Design review of an antibody Fv against RimM

The target is the bacterial 16S rRNA processing protein RimM.

Target sequence: MSELEKDEFYNKDLIGCSVFSEESKCFGKIVRILETKSGALLEVYNNNTTYLIPLNKSFVMAININDKALVIKNLEKIASL

Starting Fv, with heavy chain (HC) and light chain (LC) each numbered sequentially: VH: EVQLVESGGGLVQPGKSLKLSCEASGFTLSKYTMHWVRQAPGRGLESVAYIYSDPSIQKYADAVKGRFTVSRDNAKNLLFLQMNILKSEDTAMYYCAREEHGLDYWGQGTMVTVSS VL: DIQMTQSPSSLPASLGDRVTINCQASQDIMDLLNWYQQKPGKAPKLLIYYEDNLADGVPSRFSGSGSGRDSSFTISSLESEDIGSYYCQQMYGSPITFGPGTKLEIK

A model of the two together, with the target as the first chain:
């Protein structure tokens, strides 16, 4: 494993990525990242609305930077945030 | 050094329009969410509008929805606020501000007075 | 919209005092709460971001804490240059909103 400057690369590189369910349904794209002490929140834009998704293993299953894609789960819990 | 300079304020009559500008220097405007915040004389701060790095995404306070439009010209390092159908309650100092973990840089403001 | 309240609205204090200002949101704001100082005739200045992070160049006598809906801002030992108004601001909901402000005065 090579040492990368991951915080700069990973978080900023996520802006513009599309967000998909496990069933490949597209839920929008990441438009802003808010970095709190308990972790990053991804703000996803879809249909004139934005949603905040925690960047953690409870919500984010996979990140493919080269394809500009994320796969998420637990979508029903996002509105309660 | 980061600088934000607002302009375009003045005295206008109710029902008229005014367009504010904010010129940014010392940073790459296109990478930042940018804000307009106002303060009526003797009163507190009120968020007016903000525009994401994707300029098609904008947010507005309820009091200005449908009347104000925020926009940006990243190539010219300019942020704009188009204010239509102005009301006396829009009288305020208008600030532009950059967002990085909060509103970390502010301009000096431009005064808008809406009076008949 | 998320409503923000601040207490007290006005706070007279003596030099060297420990000063605390409270802020409450109408719902959980997930630590997305900032504090600003505004001196008379000047633009606001960011002091604290995301509950407890000190902004660059801000003296260590300033601090923030809190979670959920409740946040507080503290000046450990008041100095004369700290006079002004202090505003909290949430960034969780759309639109973002500010508290009504607290005026800090020497006396």
């Amino acid at each position: 494993m090579s040492e990368l400057e991951k915080d700069e690369f990973y978080n900023k590189d996520l802006i513009g990525c599309s967000v998909f369910s496990e069933e490949s349904k597209c839920f929008g794209k990441i438009v802003r990242i808010l970095e709190t002490k308990s972790g990053a929140l991804l703000e996803v834009y879809n249909n004139n609305t934005t949603y905040l998704i925690p960047l953690n293993k409870s919500f984010v299953m996979a990140i493919n930077i080269n394809d500009k894609a994320l796969v998420i789960k637990n979508l029903e819990k996002i509105a309660s945030l | 050094e980061v600088q934000l300079v607002e302009s375009g304020g003045g005295l206008v009559q109710p029902g008229k329009s005014l367009k504010l500008s904010c010129e940014a220097s010392g940073f790459t405007l296109s990478k930042y969410t940018m804000h307009w915040v106002r303060q009526a004389p003797g009163r507190g701060l009120e968020s007016v509008a903000y525009i994401y790095s994707d300029p098609s995404i904008q947010k507005y306070a309820d009091a200005v929805k449908g009347r104000f439009t925020v926009s940006r010209d990243n190539a010219k390092n300019l942020l704009f606020l188009q204010m239509n159908i102005l009301k006396s309650e829009d009288t305020a100092m208008y600030y532009c501000a950059r967002e990085e973990h909060g509103l970390d840089y502010w301009g000096q403001g431009t005064m808008v007075t809406v009076s008949s | 919209d998320i409503q923000m309240t601040q207490s007290p609205s006005s706070l007279p204090a003596s030099l060297g005092d420990r000063v605390t200002i409270n802020c409450q949101a109408s719902q959980d704001i997930m630590d997305l709460l900032n504090w600003y100082q505004q001196k008379p005739g000047k633009a606001p200045k960011l002091l604290i971001y995301y509950e407890d992070n000190l902004a660059d160049g801000v003296p260590s006598r300033f601090s923030g804490s809190g979670s959920g809906r409740d946040s507080s801002f503290t000046i450990s030992s008041l100095e004369s240059e700290d006079i002004g108004s202090y505003y909290c601001q949430q960034m969780y909901g759309s639109p973002i909103t500010f508290g009504p402000g607290t005026k800090l005065e020497i006396k």

Every structure and binding effect described here is a computational prediction, not a measurement.

1. HC His101Phe + LC Leu32Lys + LC Tyr92Lys changes residues that touch target Glu35, Leu34/Thr36 and Leu52, respectively. It likely makes the Fv a much looser binder than the parent sequence, here the starting design. No reliable complex emerges. Charge beside target Leu34 may be costly, but the edits cannot be separated.

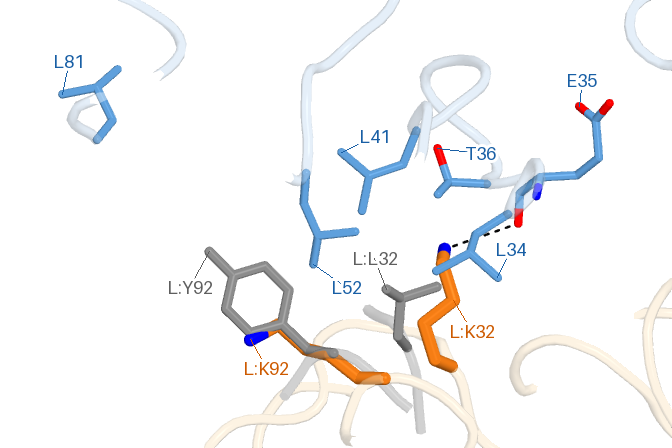
LC Leu32Lys + LC Tyr92Lys near target Leu34, Thr36 and Leu52, with old side chains gray, new ones orange and target residues blue. Dashes in these pictures mark polar contacts in a single prediction; some don't hold up in repeat predictions, and the text doesn't count them.

2. HC Tyr52Phe + HC Ile57Lys alters CDR-H2. The tyrosine contacts target Val31 and Arg32 and hydrogen-bonds to Glu43, while the isoleucine rests against target Val31 and Tyr45. The variant is predicted to engage RimM far less tightly than the parent sequence. Its placement is uncertain; losing a hydroxyl and putting charge against a hydrophobic patch could both contribute.

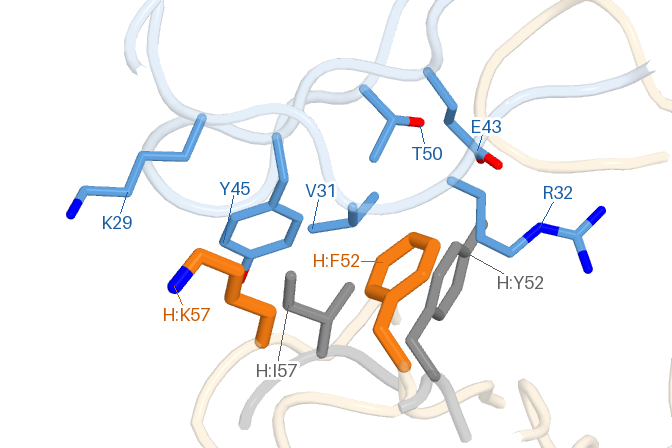
HC Tyr52Phe + HC Ile57Lys with target Val31, Arg32, Glu43 and Tyr45.

3. HC Ser56Asp + LC Met91Leu replaces a CDR-H2 serine with no lasting target contact and a CDR-L3 methionine that grazes target Arg32 and Leu34. The computed consequence for complex formation is a gain. The aspartate stays free, while the leucine settles against target Leu34, suggesting a better hydrophobic fit, though neither edit is tested alone. Both enter the parent sequence.

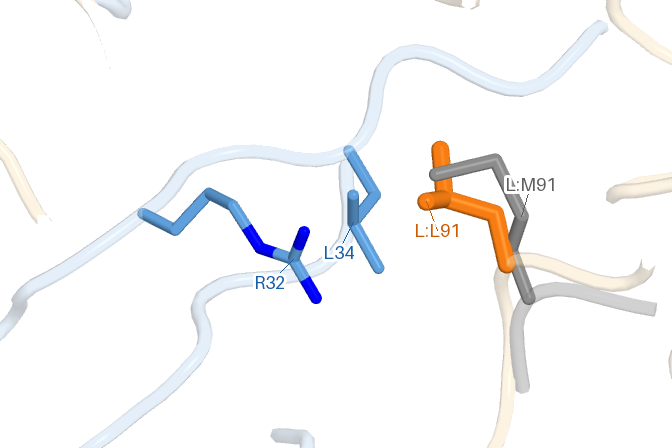
LC Met91Leu with target Arg32 and Leu34.

4. HC Tyr52Phe + HC Ile57Trp + LC Leu91Phe changes the contacts with target Val31, Arg32, Glu43, Tyr45 and Leu34. It likely gives a much looser binder than the parent sequence. No dependable pose results. Two larger rings may crowd the interface, and the hydroxyl that bonds to target Glu43 is missing.

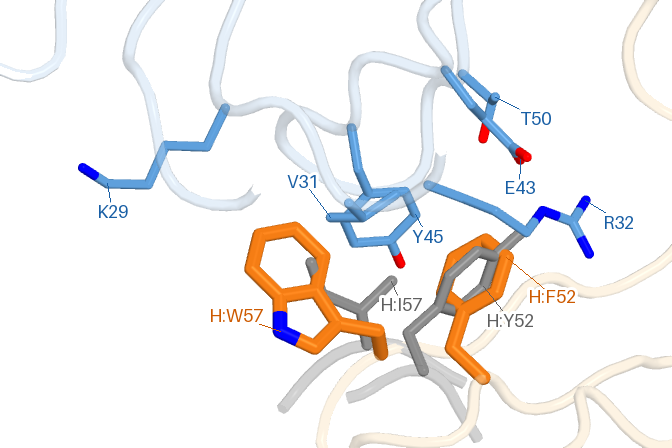
HC Tyr52Phe + HC Ile57Trp with target Val31, Glu43 and Tyr45.

5. HC Leu29Val + HC Ile57Val shortens a noncontacting CDR-H1 residue and the side chain lying against target Val31 and Tyr45. The variant is predicted to engage RimM more tightly than the parent sequence. HC Val57 keeps both partners and HC Val29 has none, so the contacts do not explain the gain. Both edits are carried forward.

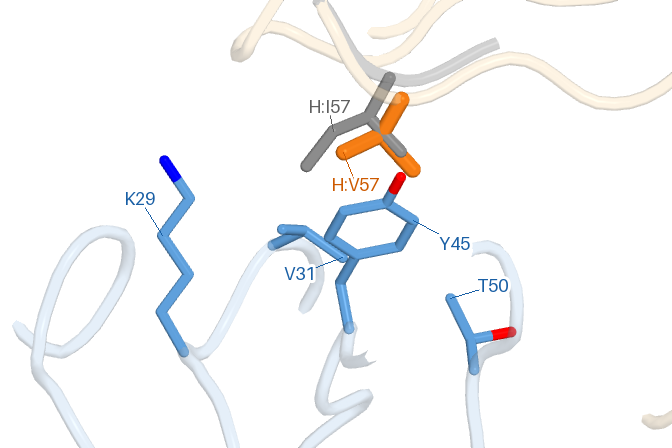
HC Ile57Val with target Val31 and Tyr45.

6. HC Thr33Ile + HC Ser53Gln + LC Met30Leu changes two residues that skim target Arg32 and Ile15/Val31, respectively, and a CDR-L1 methionine resting on target Leu41. The modelled result is a gain in binding over the parent sequence. HC Ile33 now lies against target Arg32, whereas HC Gln53 and LC Leu30 make only glancing contacts. Nonpolar cover for the arginine's long side chain is a plausible, unisolated cause. All three edits are kept.

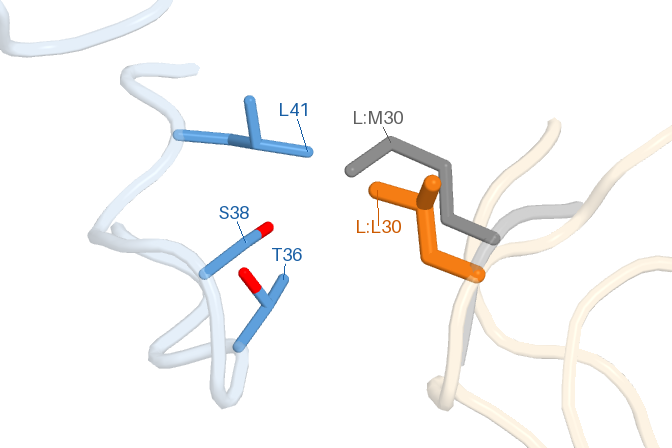
LC Met30Leu with target Thr36, Ser38 and Leu41.

7. HC Tyr52Ile + LC Tyr50Asn + LC Ser94Gly replaces a tyrosine now hydrogen-bonded to target Arg32 and Glu43, a CDR-L2 tyrosine against target Glu35, and a serine grazing target Thr50. It likely makes binding far looser than in the parent sequence. The pose shifts: HC Ile52 retains only target Val31, LC Asn50 bonds to the target Glu35 backbone, and LC Gly94 has no steady partner. HC Asp54 loses its salt bridge to target Lys29. A new bridge from HC Glu100 to target Lys12 apparently cannot compensate.

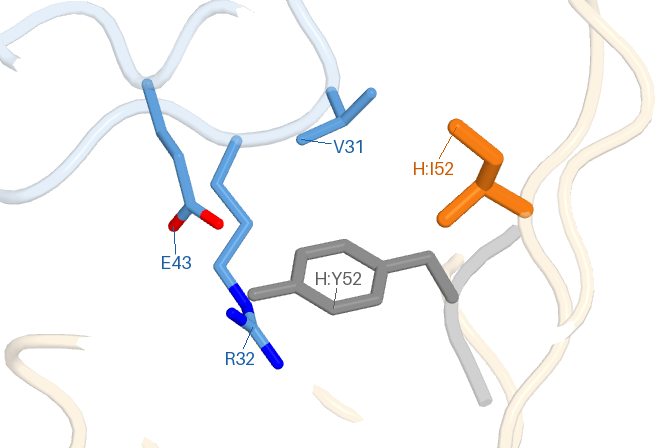
HC Tyr52Ile with target Val31, Arg32 and Glu43.

8. HC Glu99Phe + LC Leu30Asp removes the CDR-H3 salt bridge to target Arg32 and a leucine brushing target Thr36 and Leu41. The variant is expected to engage RimM far less tightly than the parent sequence. It docks differently, with HC Phe99 against target Ala62 and LC Asp30 near the like-charged target Asp13. The salt bridge may help anchor the original pose.

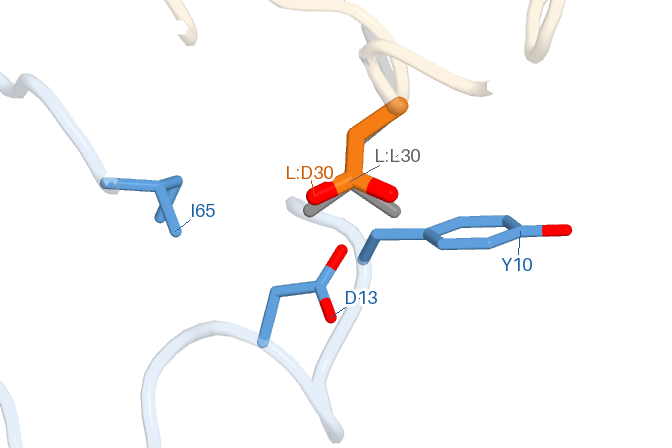
LC Leu30Asp with target Tyr10, Asp13 and Ile65, the old binder overlaid on the new pose.

9. HC Tyr52His + HC Glu99Gln changes both residues that make polar bonds to target Arg32. The predicted consequence is a large loss against the parent sequence. The complex cannot be placed with confidence. Histidine has less reach than tyrosine and glutamine lacks charge, so polarity alone seems insufficient here.

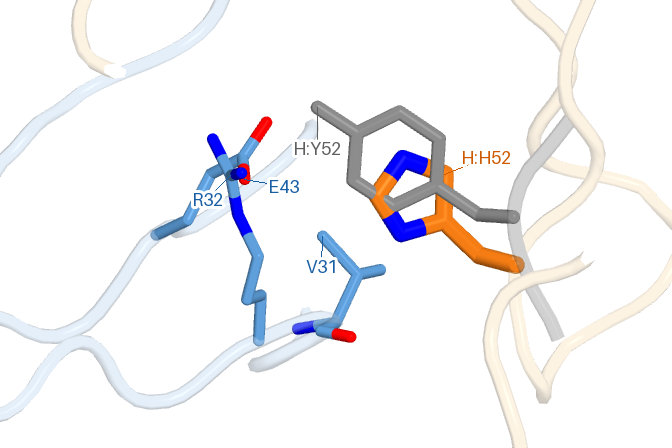
HC Tyr52His with target Val31, Arg32 and Glu43.

10. HC Ile33Thr + HC Tyr52Phe reverts the isoleucine against target Arg32 and strips the hydroxyl from the tyrosine bonded to target Arg32 and Glu43. It likely gives a looser binder than the parent sequence. The phenylalanine keeps all the ring contacts but neither hydrogen bond, and the threonine hardly reaches the arginine. Either loss could matter, although HC Glu99 gains packing against target Arg32.

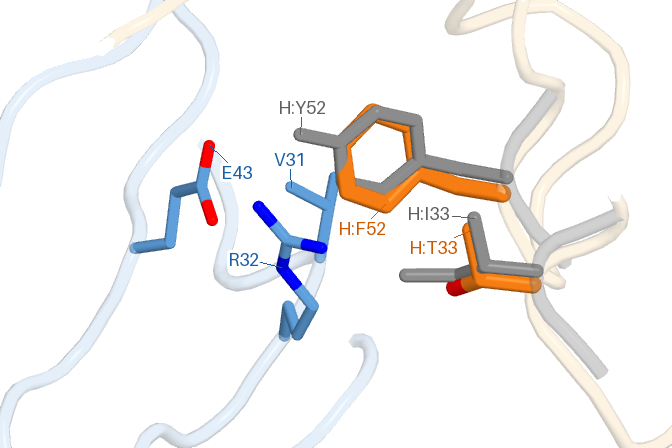
HC Ile33Thr + HC Tyr52Phe with target Val31, Arg32 and Glu43.

11. LC Asp31Glu + LC Tyr92Lys lengthens a CDR-L1 aspartate that touches target Thr36 and bonds to the Lys37 backbone, and replaces the ring against target Leu52. The variant is predicted to engage RimM about as tightly as the parent sequence. The glutamate adds hydrogen bonds to target Thr36 and Ser38, while the lysine only grazes target Leu52. The effects may cancel, or both may be small. The parent sequence stays.

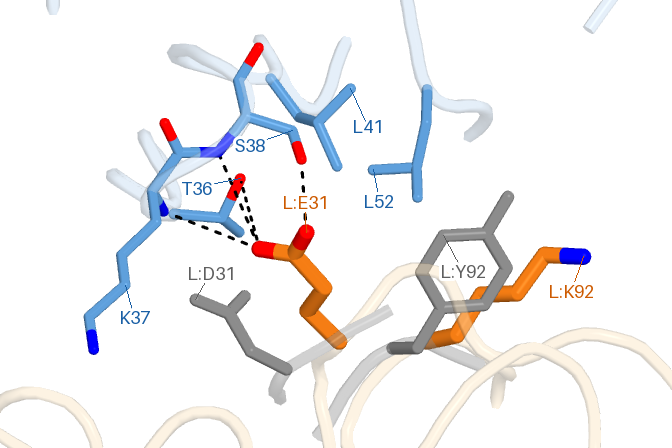
LC Asp31Glu + LC Tyr92Lys with target Thr36, Lys37, Ser38 and Leu52.

12. HC Lys31Asp + LC Asp31Glu + LC Leu33Val changes the aspartate beside target Thr36 and Lys37, plus two noncontacting CDR1 residues. The computed effect on binding is negligible, and nothing is kept. The glutamate bonds to target Thr36 and Ser38, and the other two remain free. Neighboring contacts rearrange, with LC Tyr50 gaining target Leu34 as LC Leu91 loses it, perhaps an even trade.

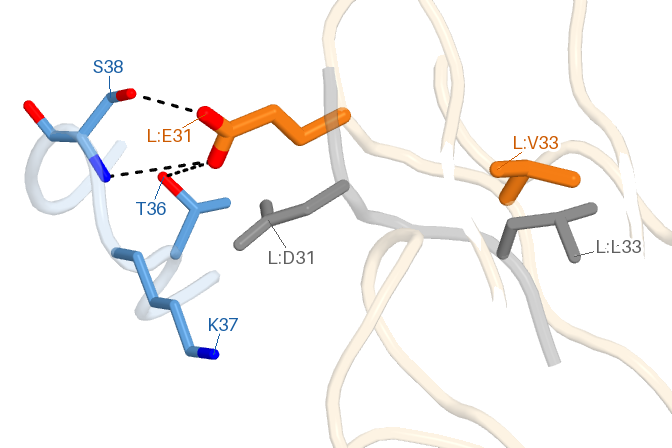
LC Asp31Glu + LC Leu33Val with target Thr36, Lys37 and Ser38.

13. HC Tyr52Pro + LC Leu30Ala + LC Asp31Asn replaces the tyrosine spanning target Val31, Arg32 and Glu43, and two residues beside target Thr36. It likely makes a much looser binder than the parent sequence. The proline retains only target Val31, and neither LC residue holds a contact. HC Tyr50 and HC Lys59 pick up target Glu43, but apparently cannot offset losses on both chains.

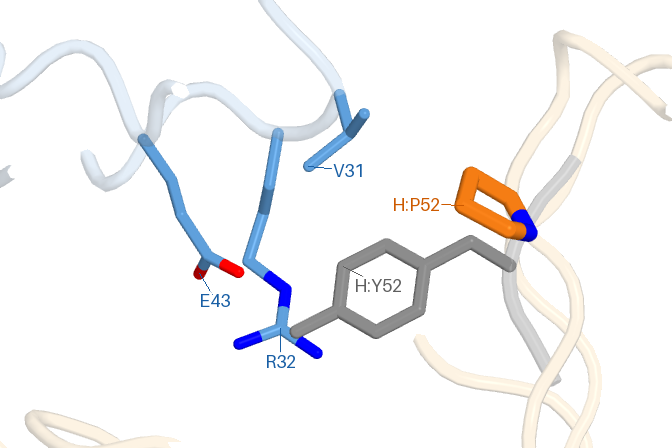
HC Tyr52Pro with target Val31, Arg32 and Glu43.

14. LC Tyr92Lys + LC Ile96Val changes the ring against target Leu52 and a noncontacting CDR-L3 residue. The variant is expected to engage RimM about as tightly as the parent sequence, which stays. The lysine again only brushes target Leu52, and the valine remains free. The ring thus seems dispensable, pointing to the other two edits in trial 1.

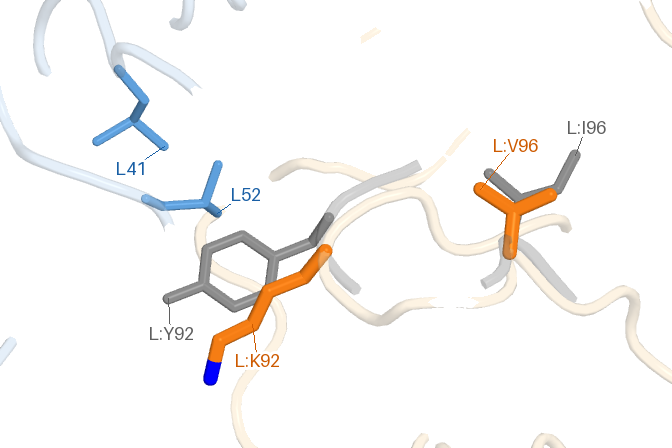
LC Tyr92Lys + LC Ile96Val with target Leu41 and Leu52.

15. HC Glu99Gln + LC Leu32Met neutralizes the salt-bridge partner of target Arg32 and replaces the leucine against target Leu34 and Thr36. The predicted consequence is a large loss against the parent sequence. The Fv relocates, with HC Gln99 bonding to target Asn64 and LC Met32 touching target Ile63 and Ile65. The missing charge is again suspect, although methionine may also fit poorly.

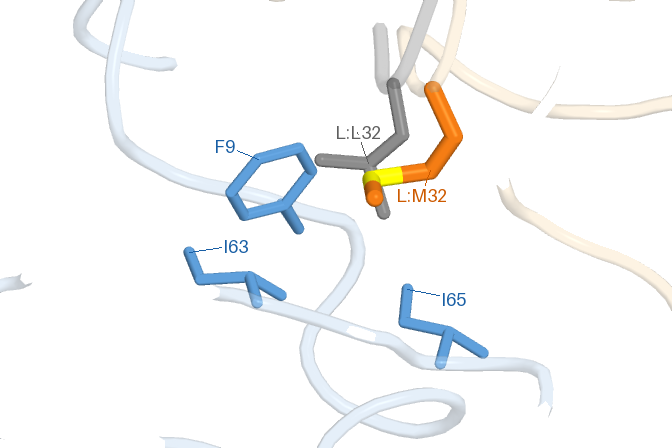
LC Leu32Met with target Phe9, Ile63 and Ile65, the old binder overlaid on the new pose.

16. HC Gln58Thr + LC Asp31Glu changes a noncontacting CDR-H2 residue and the aspartate beside target Thr36 and Lys37. It likely leaves binding neither tighter nor looser, and is not kept. The threonine stays free, while the glutamate swaps the target Lys37 backbone bond for bonds to Thr36 and Ser38. This target loop seems to accept either acid.

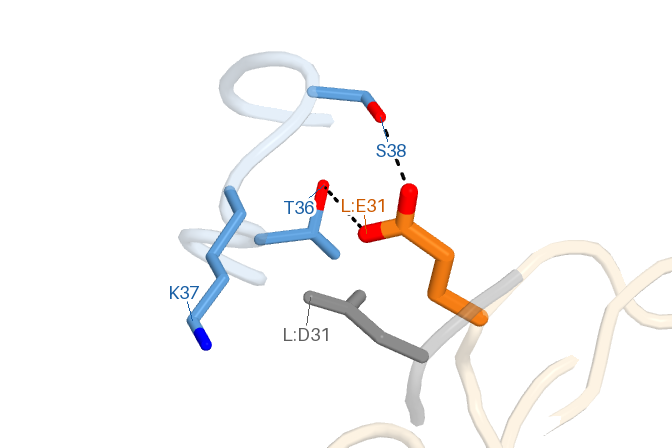
LC Asp31Glu with target Thr36, Lys37 and Ser38.

17. HC Asp54Tyr + LC Asp52Glu + LC Leu91Val changes the salt-bridge partners of target Lys29 and Lys37, and the leucine against target Leu34. The variant is predicted to engage RimM less tightly than the parent sequence. The glutamate keeps its bridge, but the tyrosine trades one for contact with target Gly16, and the valine scarcely reaches target Leu34. The lost bridge and thinner packing are both plausible causes.

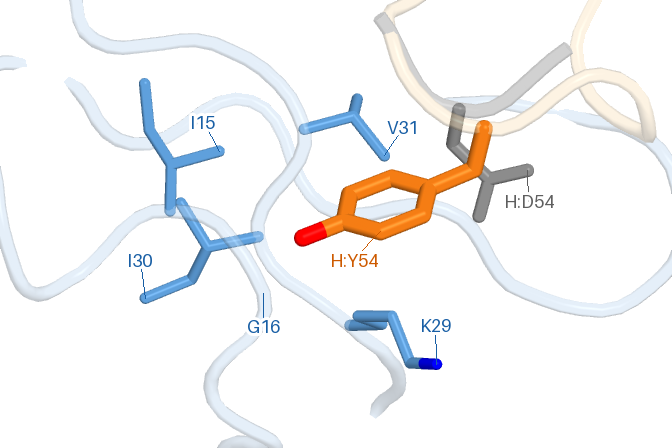
HC Asp54Tyr with target Ile15, Gly16 and Lys29.

18. LC Asp31Glu + LC Ile96Val changes the aspartate bonded to the target Lys37 backbone and the noncontacting CDR-L3 isoleucine. The modelled consequence for complex formation is essentially no difference, so the parent sequence stays. The glutamate bonds to target Thr36 and Ser38, and the valine remains free. Lost packing at target Val31 and Leu34 may offset the new contacts.

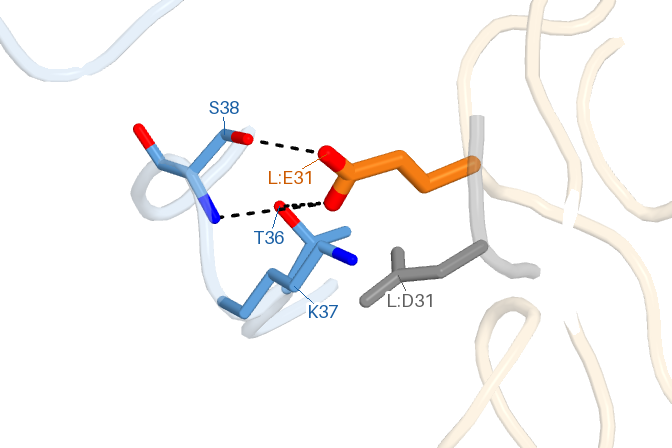
LC Asp31Glu beside target Thr36, Lys37 and Ser38.

The best design comes from trial 6 and carries HC Leu29Val + Thr33Ile + Ser53Gln + Ser56Asp + Ile57Val and LC Met30Leu + Met91Leu. It is predicted to bind far better than the start, with moderate confidence in its interface.

Final sequence: VH: EVQLVESGGGLVQPGKSLKLSCEASGFTVSKYIMHWVRQAPGRGLESVAYIYQDPDVQKYADAVKGRFTVSRDNAKNLLFLQMNILKSEDTAMYYCAREEHGLDYWGQGTMVTVSS VL: DIQMTQSPSSLPASLGDRVTINCQASQDILDLLNWYQQKPGKAPKLLIYYEDNLADGVPSRFSGSGSGRDSSFTISSLESEDIGSYYCQQLYGSPITFGPGTKLEIK

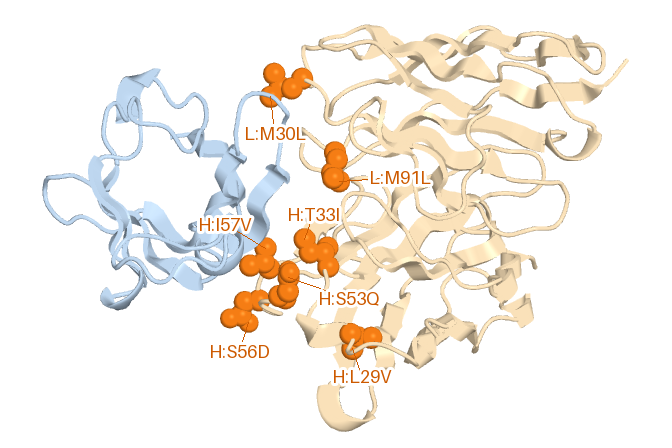
The final complex, with the target pale blue, the binder pale orange and side chains that differ from the start as orange spheres.

The predictions favor a binder built around target Arg32, with HC Glu99 supplying charge, HC Tyr52 hydrogen-bonding to it and to target Glu43, and HC Ile33 packing alongside. Every trial replacing that glutamate or tyrosine fares worse, though always alongside other edits. Around this center, they favor modest aliphatic side chains: HC Val57 against target Val31 and Tyr45, and LC Leu32 and Leu91 against target Leu34.

Acids at HC 54 and LC 52 complement target Lys29 and Lys37. LC Tyr50 covers target Glu35, and HC Lys59 bonds to target Thr50. LC 31 accepts aspartate or glutamate and LC 92 tolerates lysine, with no predicted benefit from switching. The predictions argue against uncharged residues at HC 99, loss of the HC 52 ring or hydroxyl, lysine at HC 57 or LC 32, and large aromatics at HC 57 or LC 91.